The target was 7,8-dihydroneopterin aldolase from Cyanophyceae.

Target sequence: MTSTTPDLDAIEISGIRCYGYTGYFPEEQVLGQWFEVDLTIWMDLSVTGSDDQLENTLNYADVVERVTNLLETSRFKTIEKLNAVVIEAVLAFDPVQKVHSRLVKVSPPIPRFEGSIAIAMTRTKGGPA

Starting minibinder sequence: GSGSDDDLSPEERAERKAFVLSRIEDMEEYVPQKREYLIEKLGKAESEEEKLSILQEIVSLEENAEEKIAIFL

In silico complex, binder last:
């Protein structure tokens, strides 16, 4: 496939372990549970790569803190809604142009199922707010 | 509804109990990690308003966890 957009660089932030209260059941809503978030964030990295200046790149710590706090304070019933809100929060950082977020419910309430459930979503910034 | 959890089969009751205990285990892992994070954040805080907010959150953290657990035990 030929690219129809300029090549964009990406920052990958993996393994953001977050505690949250989104869920359908009261036990999830009151006691909470662990989630994991993996982000791919597309932006232009050419300026930082050429001048080695920290102020010209995304502050990764701020992104992790924003996502962590968002999961801790959000109260939704579905992880689809939660993940959409995560994406919007990450897109709100000024240099960010596109986000992929994989949100994992680590221990879903499914009898005799020891796996996890993940929702993966991708969105490109549609312009200023 | 008016139906109680007492209508559950023994298998269903065991599954619900296991689910509750799993959530409690997650919370018990989370609370000390959150406390450590808040203490670090307190050391970096620059305004008195921010410091007070963080201190209030630290003080209430374990009390809130115990209260939430008690709802389901």
């Amino acid at each position: 496939m030929t690219s129809t957009t300029p090549d964009l660089d990406a920052i990958e932030i993996s393994g953001i372990r977050c505690y949250g209260y989104t869920g359908y059941f009261p036990e999830e809503q009151v006691l909470g549970q662990w989630f994991e978030v993996d982000l791919t964030i597309w932006m232009d990295l050419s300026v930082t790569g050429s001048d080695d200046q920290l102020e010209n790149t995304l502050n990764y710590a701020d992104v992790v803190e924003r996502v962590t706090n968002l999961l801790e304070t959000s109260r939704f019933k579905t992880i689809e809604k939660l993940n959409a809100v995560v994406i919007e929060a990450v897109l709100a950082f000024d240099p960010v142009q596109k986000v992929h977020s994989r949100l994992v419910k680590v221990s879903p309430p499914i009898p005799r199922f020891e796996g996890s459930i993940a929702i993966a979503m991708t969105r490109t910034k549609g312009g200023p707010a | 509804g008016s139906g109680s959890d007492d209508d559950l089969s023994p298998e269903e009751r065991a599954e619900r109990k296991a689910f509750v205990l799993s959530r409690i285990e997650d919370m018990e892992e989370y609370v000390p990690q959150k406390r450590e994070y808040l203490i670090e954040k307190l050391g970096k805080a620059e305004s008195e308003e921010e410091k007070l907010s963080i201190l209030q959150e630290i003080v209430s953290l374990e009390e809130n966890a115990e209260e939430k657990i008690a709802i389901f035990l």

All structures and binding outcomes described here were computed rather than measured.

## Variant 1

With the binder replacements Q33->E and K34->E, predicted binding was far weaker. Both sites lay in the first helix, where Q33 had rested against target W34 and K34 had formed a salt bridge with target E72. The variant could not be placed reliably on the target. Repulsion between the new glutamate at 34 and target E72 was a plausible cause, although the replacements were not tested separately.

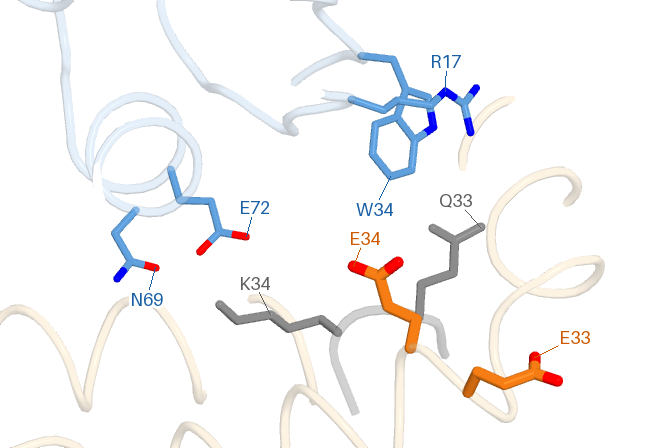
Q33->E and K34->E, laid onto the parent's pose near target R17, W34, N69 and E72, with old side chains gray, new ones orange and target residues blue. Dashes in these pictures mark polar contacts in a single prediction; some don't hold up in repeat predictions, and the text doesn't count them.

## Variant 2

F19->W and K68->A raised computed binding. In the first helix, tryptophan kept the phenylalanine's contacts with target E27, E28 and P109, reached P108, and hydrogen-bonded to the backbone of S107, a bond that binder R23 gave up. Its larger ring and NH donor plausibly suited this proline-rich loop. In the second helix, alanine still touched target V30, as lysine had. The pair was carried forward in the new parent sequence.

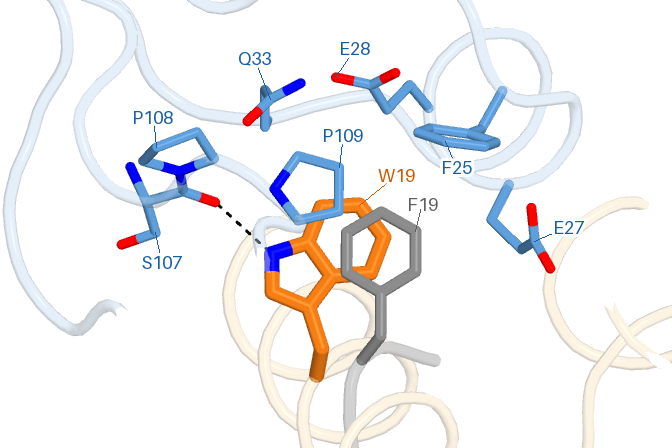
F19->W beside target F25, E27, E28, Q33 and S107 to P109.

## Variant 3

The combination of E15->N, Y30->I and A68->L came out far behind in the prediction. In the parent sequence, E15 hydrogen-bonded to the backbone of target R112, and A68 met target V30. Binder Y30 lay against target Y19, W34 and E72, hydrogen-bonding to the last. Isoleucine offered neither ring nor hydroxyl, but no dependable pose emerged to show which replacement mattered.

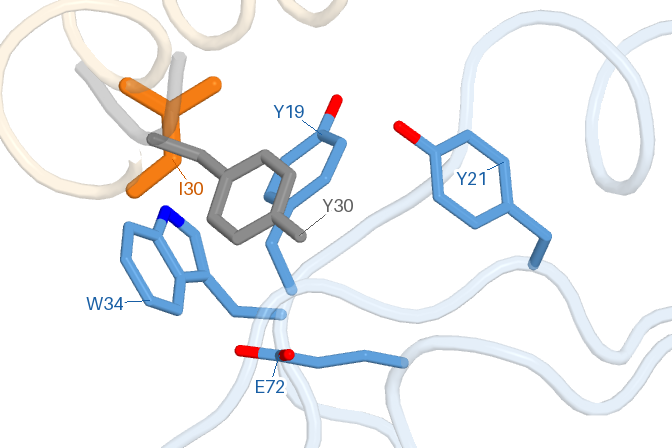
Y30->I with target Y19, Y21, W34 and E72.

## Variant 4

Computed binding fell sharply with Y30->F, K34->T and I71->L, and the binder's placement became uncertain. Phenylalanine retained the ring but lacked the hydroxyl that bonded to target E72, while threonine could not replace lysine's salt bridge to the same residue. Removing both partners of that carboxylate may have been the cost. Binder I71 had only grazed target V30.

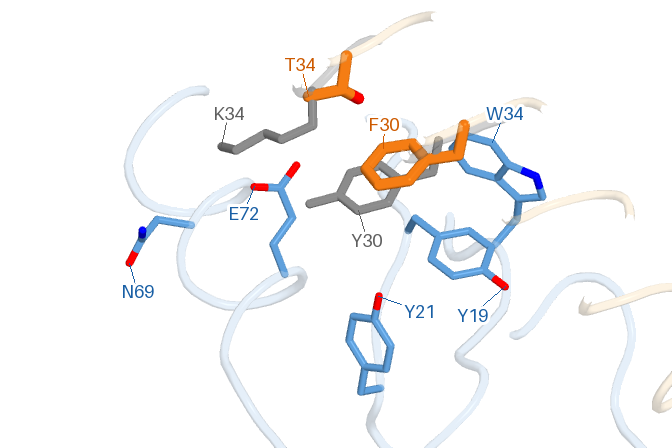
Y30->F and K34->T near target Y19, Y21, W34, N69 and E72.

## Variant 5

A variant carrying M27->F, Y30->I and Y37->N underperformed badly in silico. Binder F27 kept the backbone hydrogen bond to target Y19 and packed against Y19, Y21 and L31. Binder I30 still met target Y19 and W34 but lost E72, and N37 dropped the hydrogen bond to target E65. The binder's salt bridges from R16 to target E27 and from E29 to target R17 also disappeared. Added packing apparently did not offset these polar losses.

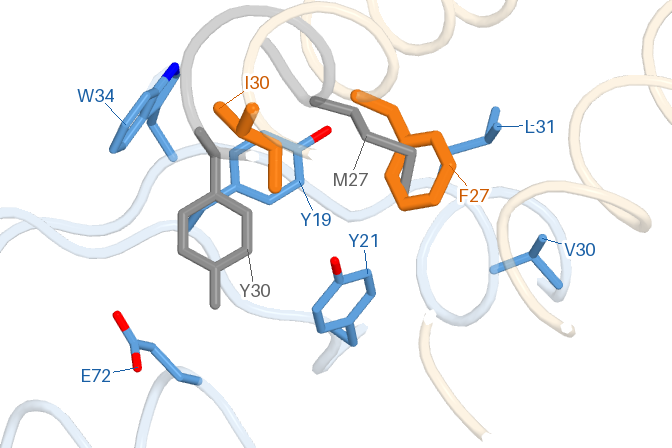
M27->F and Y30->I among target Y19, Y21, V30, L31, W34 and E72.

## Variant 6

Predicted binding was weaker after V20->I, E29->Q and Y30->M. The larger I20 reached target L31 as well as E27. Neutral Q29, however, lost the glutamate's salt bridge to target R17 and its hydrogen bond and packing with target W34. Methionine at 30 covered target Y19 and W34 without engaging E72. Again, the likely cost lay in the polar contacts.

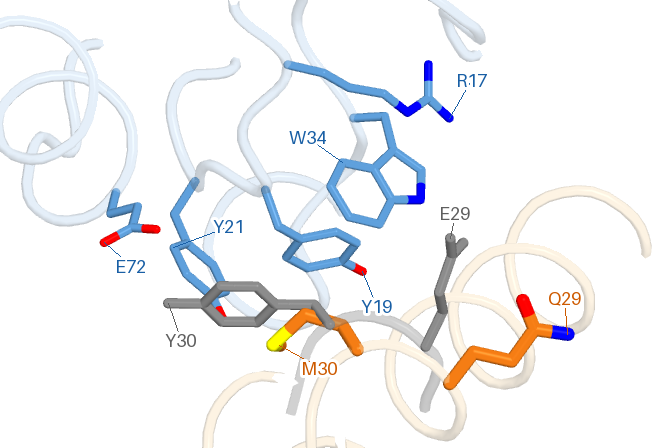
Y30->M and E29->Q beside target R17, Y19, Y21, W34 and E72.

## Variant 7

The reversion W19->F, together with K34->R, lowered computed binding. Phenylalanine gave up target P108 and the hydrogen bond to the S107 backbone. Arginine preserved the salt bridge to target E72, but neither it nor binder Y30 now packed against that residue. The result fitted a preference for tryptophan at 19, though arginine may have contributed.

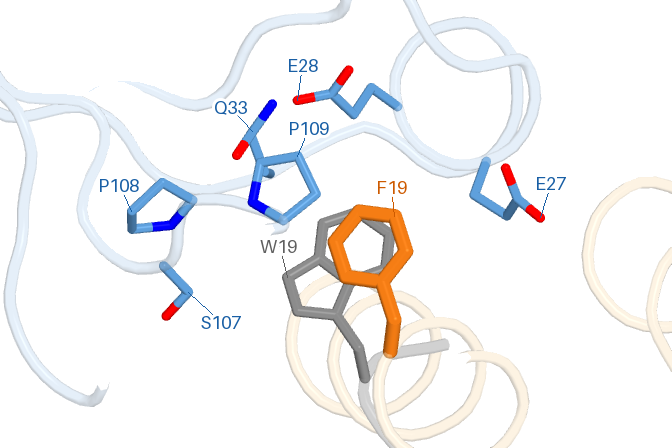
W19->F facing target E27, E28, Q33 and S107 to P109.

## Variant 8

With G3->L, M27->L and F72->Y, the design outperformed the parent sequence in silico. L3, in the binder's N-terminal loop, brushed target F25. Binder L27 kept the backbone hydrogen bond to target Y19 and packed on that tyrosine instead of L31. In the second helix, Y72 covered target E27, V30 and L31 just as phenylalanine had. These modest shifts did not single out a cause, and all three replacements entered the parent sequence.

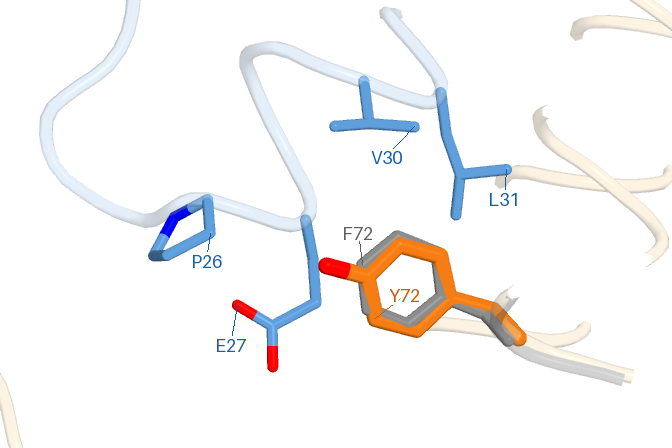
F72->Y against target P26, E27, V30 and L31.

## Variant 9

S4->L, Y37->K and E57->R left computed binding about the same. Binder L4 lightly touched target E27, which gained contacts with binder S2 and L3 while losing its salt bridge to R16. Position 57 stayed clear of the target. Lysine at 37 did not replace the tyrosine's hydrogen bond to target E65, suggesting that this bond was dispensable or offset elsewhere. The parent sequence was retained.

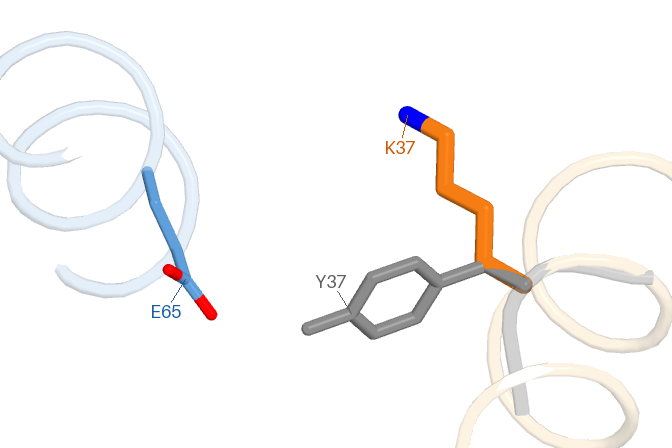
Y37->K near target E65.

## Variant 10

The prediction scarcely moved with R16->G and Q33->I, and neither was kept. Glycine removed the salt bridge to target E27, while isoleucine packed on target W34, which glutamine had only skimmed. Binder L3 also settled against target E27 and P109. These additions may have compensated, or the salt bridge may have contributed little.

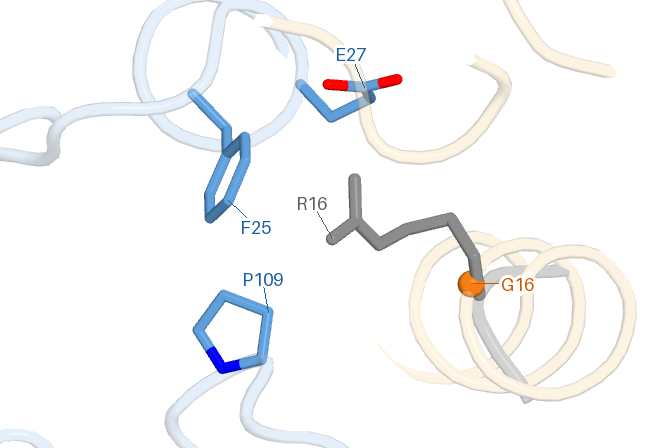
R16->G near target F25, E27 and P109.

## Variant 11

S2->V and R23->H came out behind in the prediction. In the binder's N-terminal loop, valine still touched target Y24 but lost serine's backbone hydrogen bond to it and the contact with F25. Histidine, shorter than arginine, met target Q33 without reaching L31. Binder W19 also lost target P108, so the cost could have arisen at several sites.

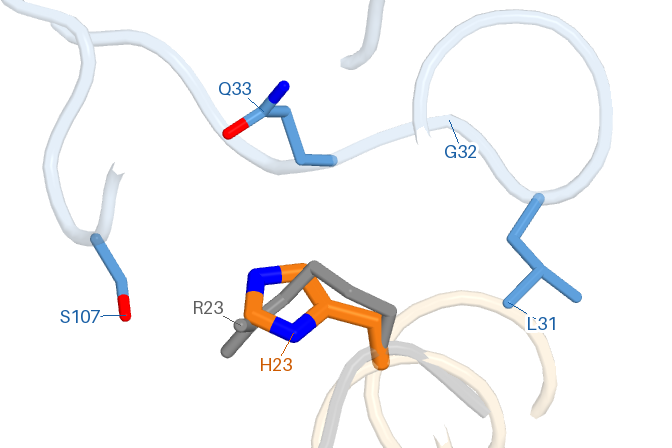
R23->H beside target L31, G32, Q33 and S107.

## Variant 12

Computed binding went down with R23->M and A68->Y. Methionine kept target L31 but traded Q33 for E27 and E28, setting an uncharged chain against acidic residues. Tyrosine at 68 found no partner beyond target V30. Binder W19 exchanged target P108 for F25, and binder V20 and I24 lost their contacts, suggesting a disturbed fit along the first helix.

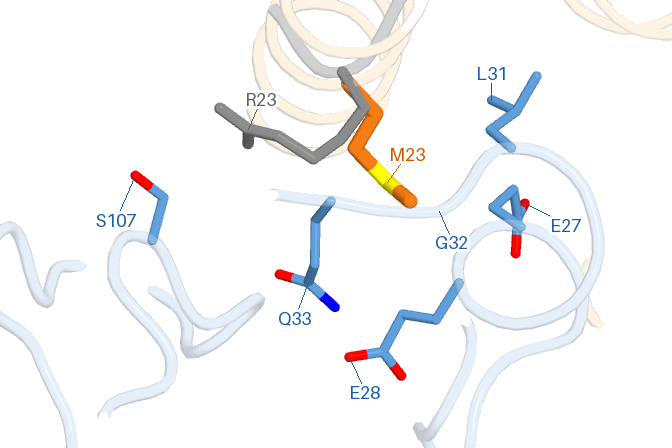
R23->M among target E27, E28, L31, G32, Q33 and S107.

## Variant 13

Pairing L27->M with Y72->L weakened predicted binding. Methionine returned to target L31 and lost both the packing and the backbone hydrogen bond with target Y19. Leucine at 72 made no lasting contact where tyrosine had spanned target E27, V30 and L31. A broad aromatic ring seemed better suited to this helical surface, although its effect was not isolated.

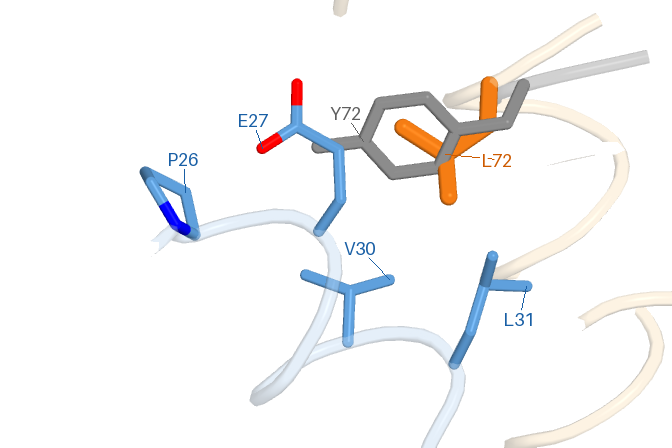
Y72->L near target P26, E27, V30 and L31.

## Variant 14

D26->E and K34->A sent computed binding steeply down, leaving no trustworthy pose. Binder D26 had rested against target W34, and glutamate lengthened that side chain while keeping its charge. Alanine removed the salt bridge to target E72. As in variants 1 and 4, losing the positive charge at 34 accompanied a large decline, but never as the sole replacement.

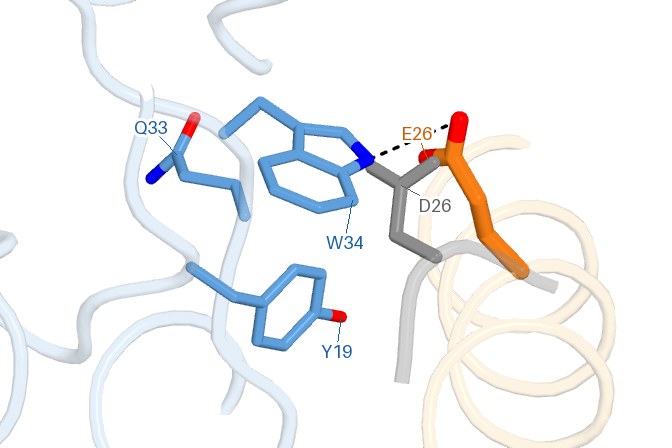
D26->E beside target Y19, Q33 and W34.

## Variant 15

With D6->P, S22->E and R23->K, predicted binding was essentially unchanged. Binder P6 stayed off the interface, and E22 added a hydrogen bond to target S107. Lysine preserved arginine's packing on target L31 and Q33, which histidine and methionine had each kept only in part. A long, basic side chain thus appeared to suit position 23. The parent sequence stood.

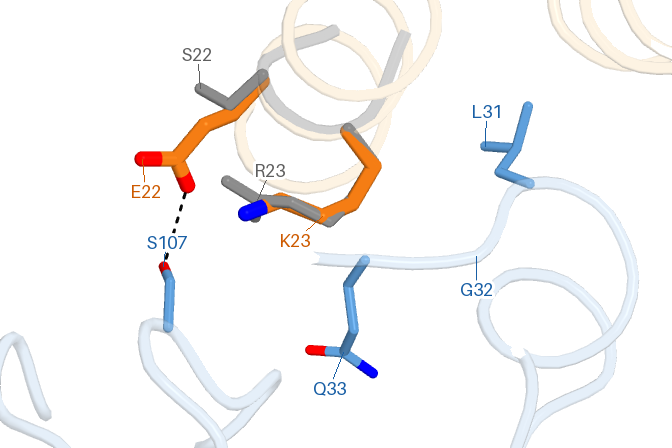
R23->K and S22->E near target L31, G32, Q33 and S107.

## Variant 16

W19->F combined with A68->Q underperformed in silico. Phenylalanine again lost target P108 and the bond to the S107 backbone. The decline came even though binder R23 took over that bond and Q68 added one to the backbone of target V30. Together with variants 2 and 7, this pointed to tryptophan's larger packing surface as a likely advantage.

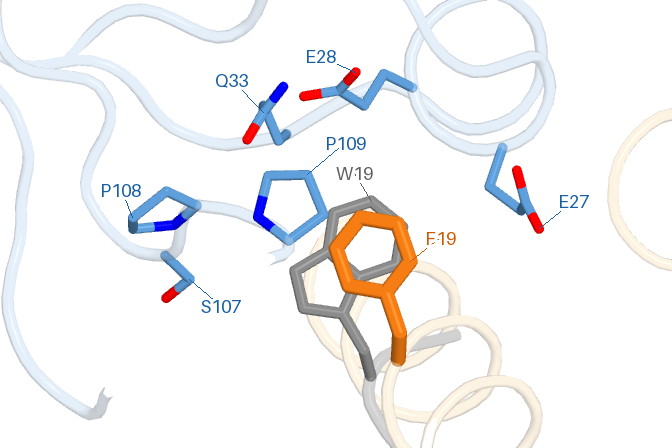
W19->F with target E27, E28, Q33 and S107 to P109.

## Variant 17

Predicted binding was much weaker with D26->S, L27->M and Y72->L. Serine only grazed target Y19 and W34, methionine again abandoned target Y19, and leucine touched only target L31. Binder R23 also lost target Q33. This variant differed from variant 13 solely by D26->S and fell further, implying that aspartate, perhaps through its fit against target W34, mattered in this background.

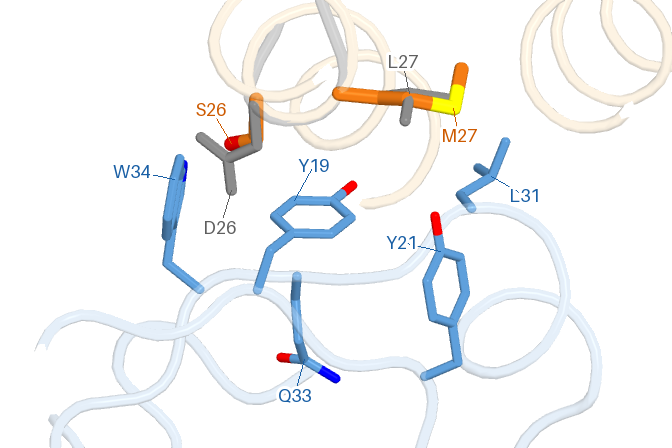
L27->M and D26->S among target Y19, Y21, L31, Q33 and W34.

## Variant 18

A18->E and P32->A made no appreciable difference to computed binding and were not adopted. Both positions lay in the binder's first helix, and neither had a steady target contact before or after. Binder E15 gained packing against target R112, without evident benefit.

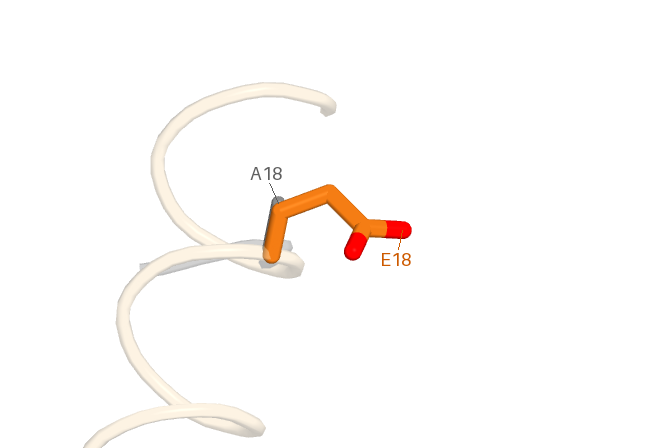
A18->E, with no target residue close enough to be drawn.

## Variant 19

The variant with Y30->I and Q33->E fell far behind in the prediction. Isoleucine again kept target Y19 and W34 but lost E72. Glutamate at 33 made no steady contact, even with target R17, which glutamine had brushed. Binder D26 shifted from target W34 to Y19, and L27 lost its backbone hydrogen bond to target Y19. Losing the tyrosine plausibly unsettled this whole stretch, though the added negative charge could also have played a part.

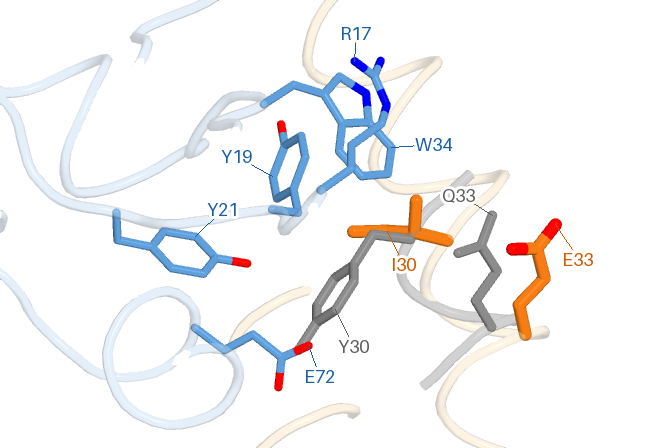
Y30->I and Q33->E near target R17, Y19, Y21, W34 and E72.

## What the predictions favored

The best design was variant 8, which came out ahead of the starting binder in the prediction and had a confidently modelled interface. It carried G3->L, F19->W, M27->L, K68->A and F72->Y.

Final sequence: GSLSDDDLSPEERAERKAWVLSRIEDLEEYVPQKREYLIEKLGKAESEEEKLSILQEIVSLEENAEEAIAIYL

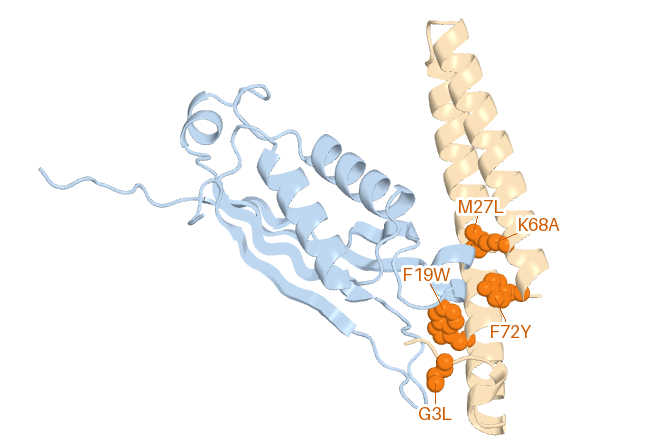
The final complex, with the target pale blue, the binder pale orange and the side chains that differ from the start as orange spheres.

Most replacements were tested in groups, so the preferences were largely inferred from recurring patterns. The binder's first helix carried most of the interface. The predictions favored tyrosine at 30, with its ring against target Y19 and W34 and its hydroxyl available to target E72, supported by lysine at 34. Nearby, they favored aspartate at 26 against target W34, leucine at 27 against target Y19, and glutamate at 29 pairing with target R17. Tryptophan suited position 19, beside the target's S107 to P109 loop, and arginine or lysine suited 23, across target L31 and Q33.

In the second helix, the predictions favored an aromatic ring at 72 over target E27, V30 and L31, while alanine sufficed at 68. Binder positions 16 and 37 appeared more tolerant, as did those away from the interface. The changes to avoid, on this computed evidence, were replacing Y30, removing the positive charge at 34, altering D26, placing glutamate at 33, and shrinking the aromatic side chains at 19 and 72.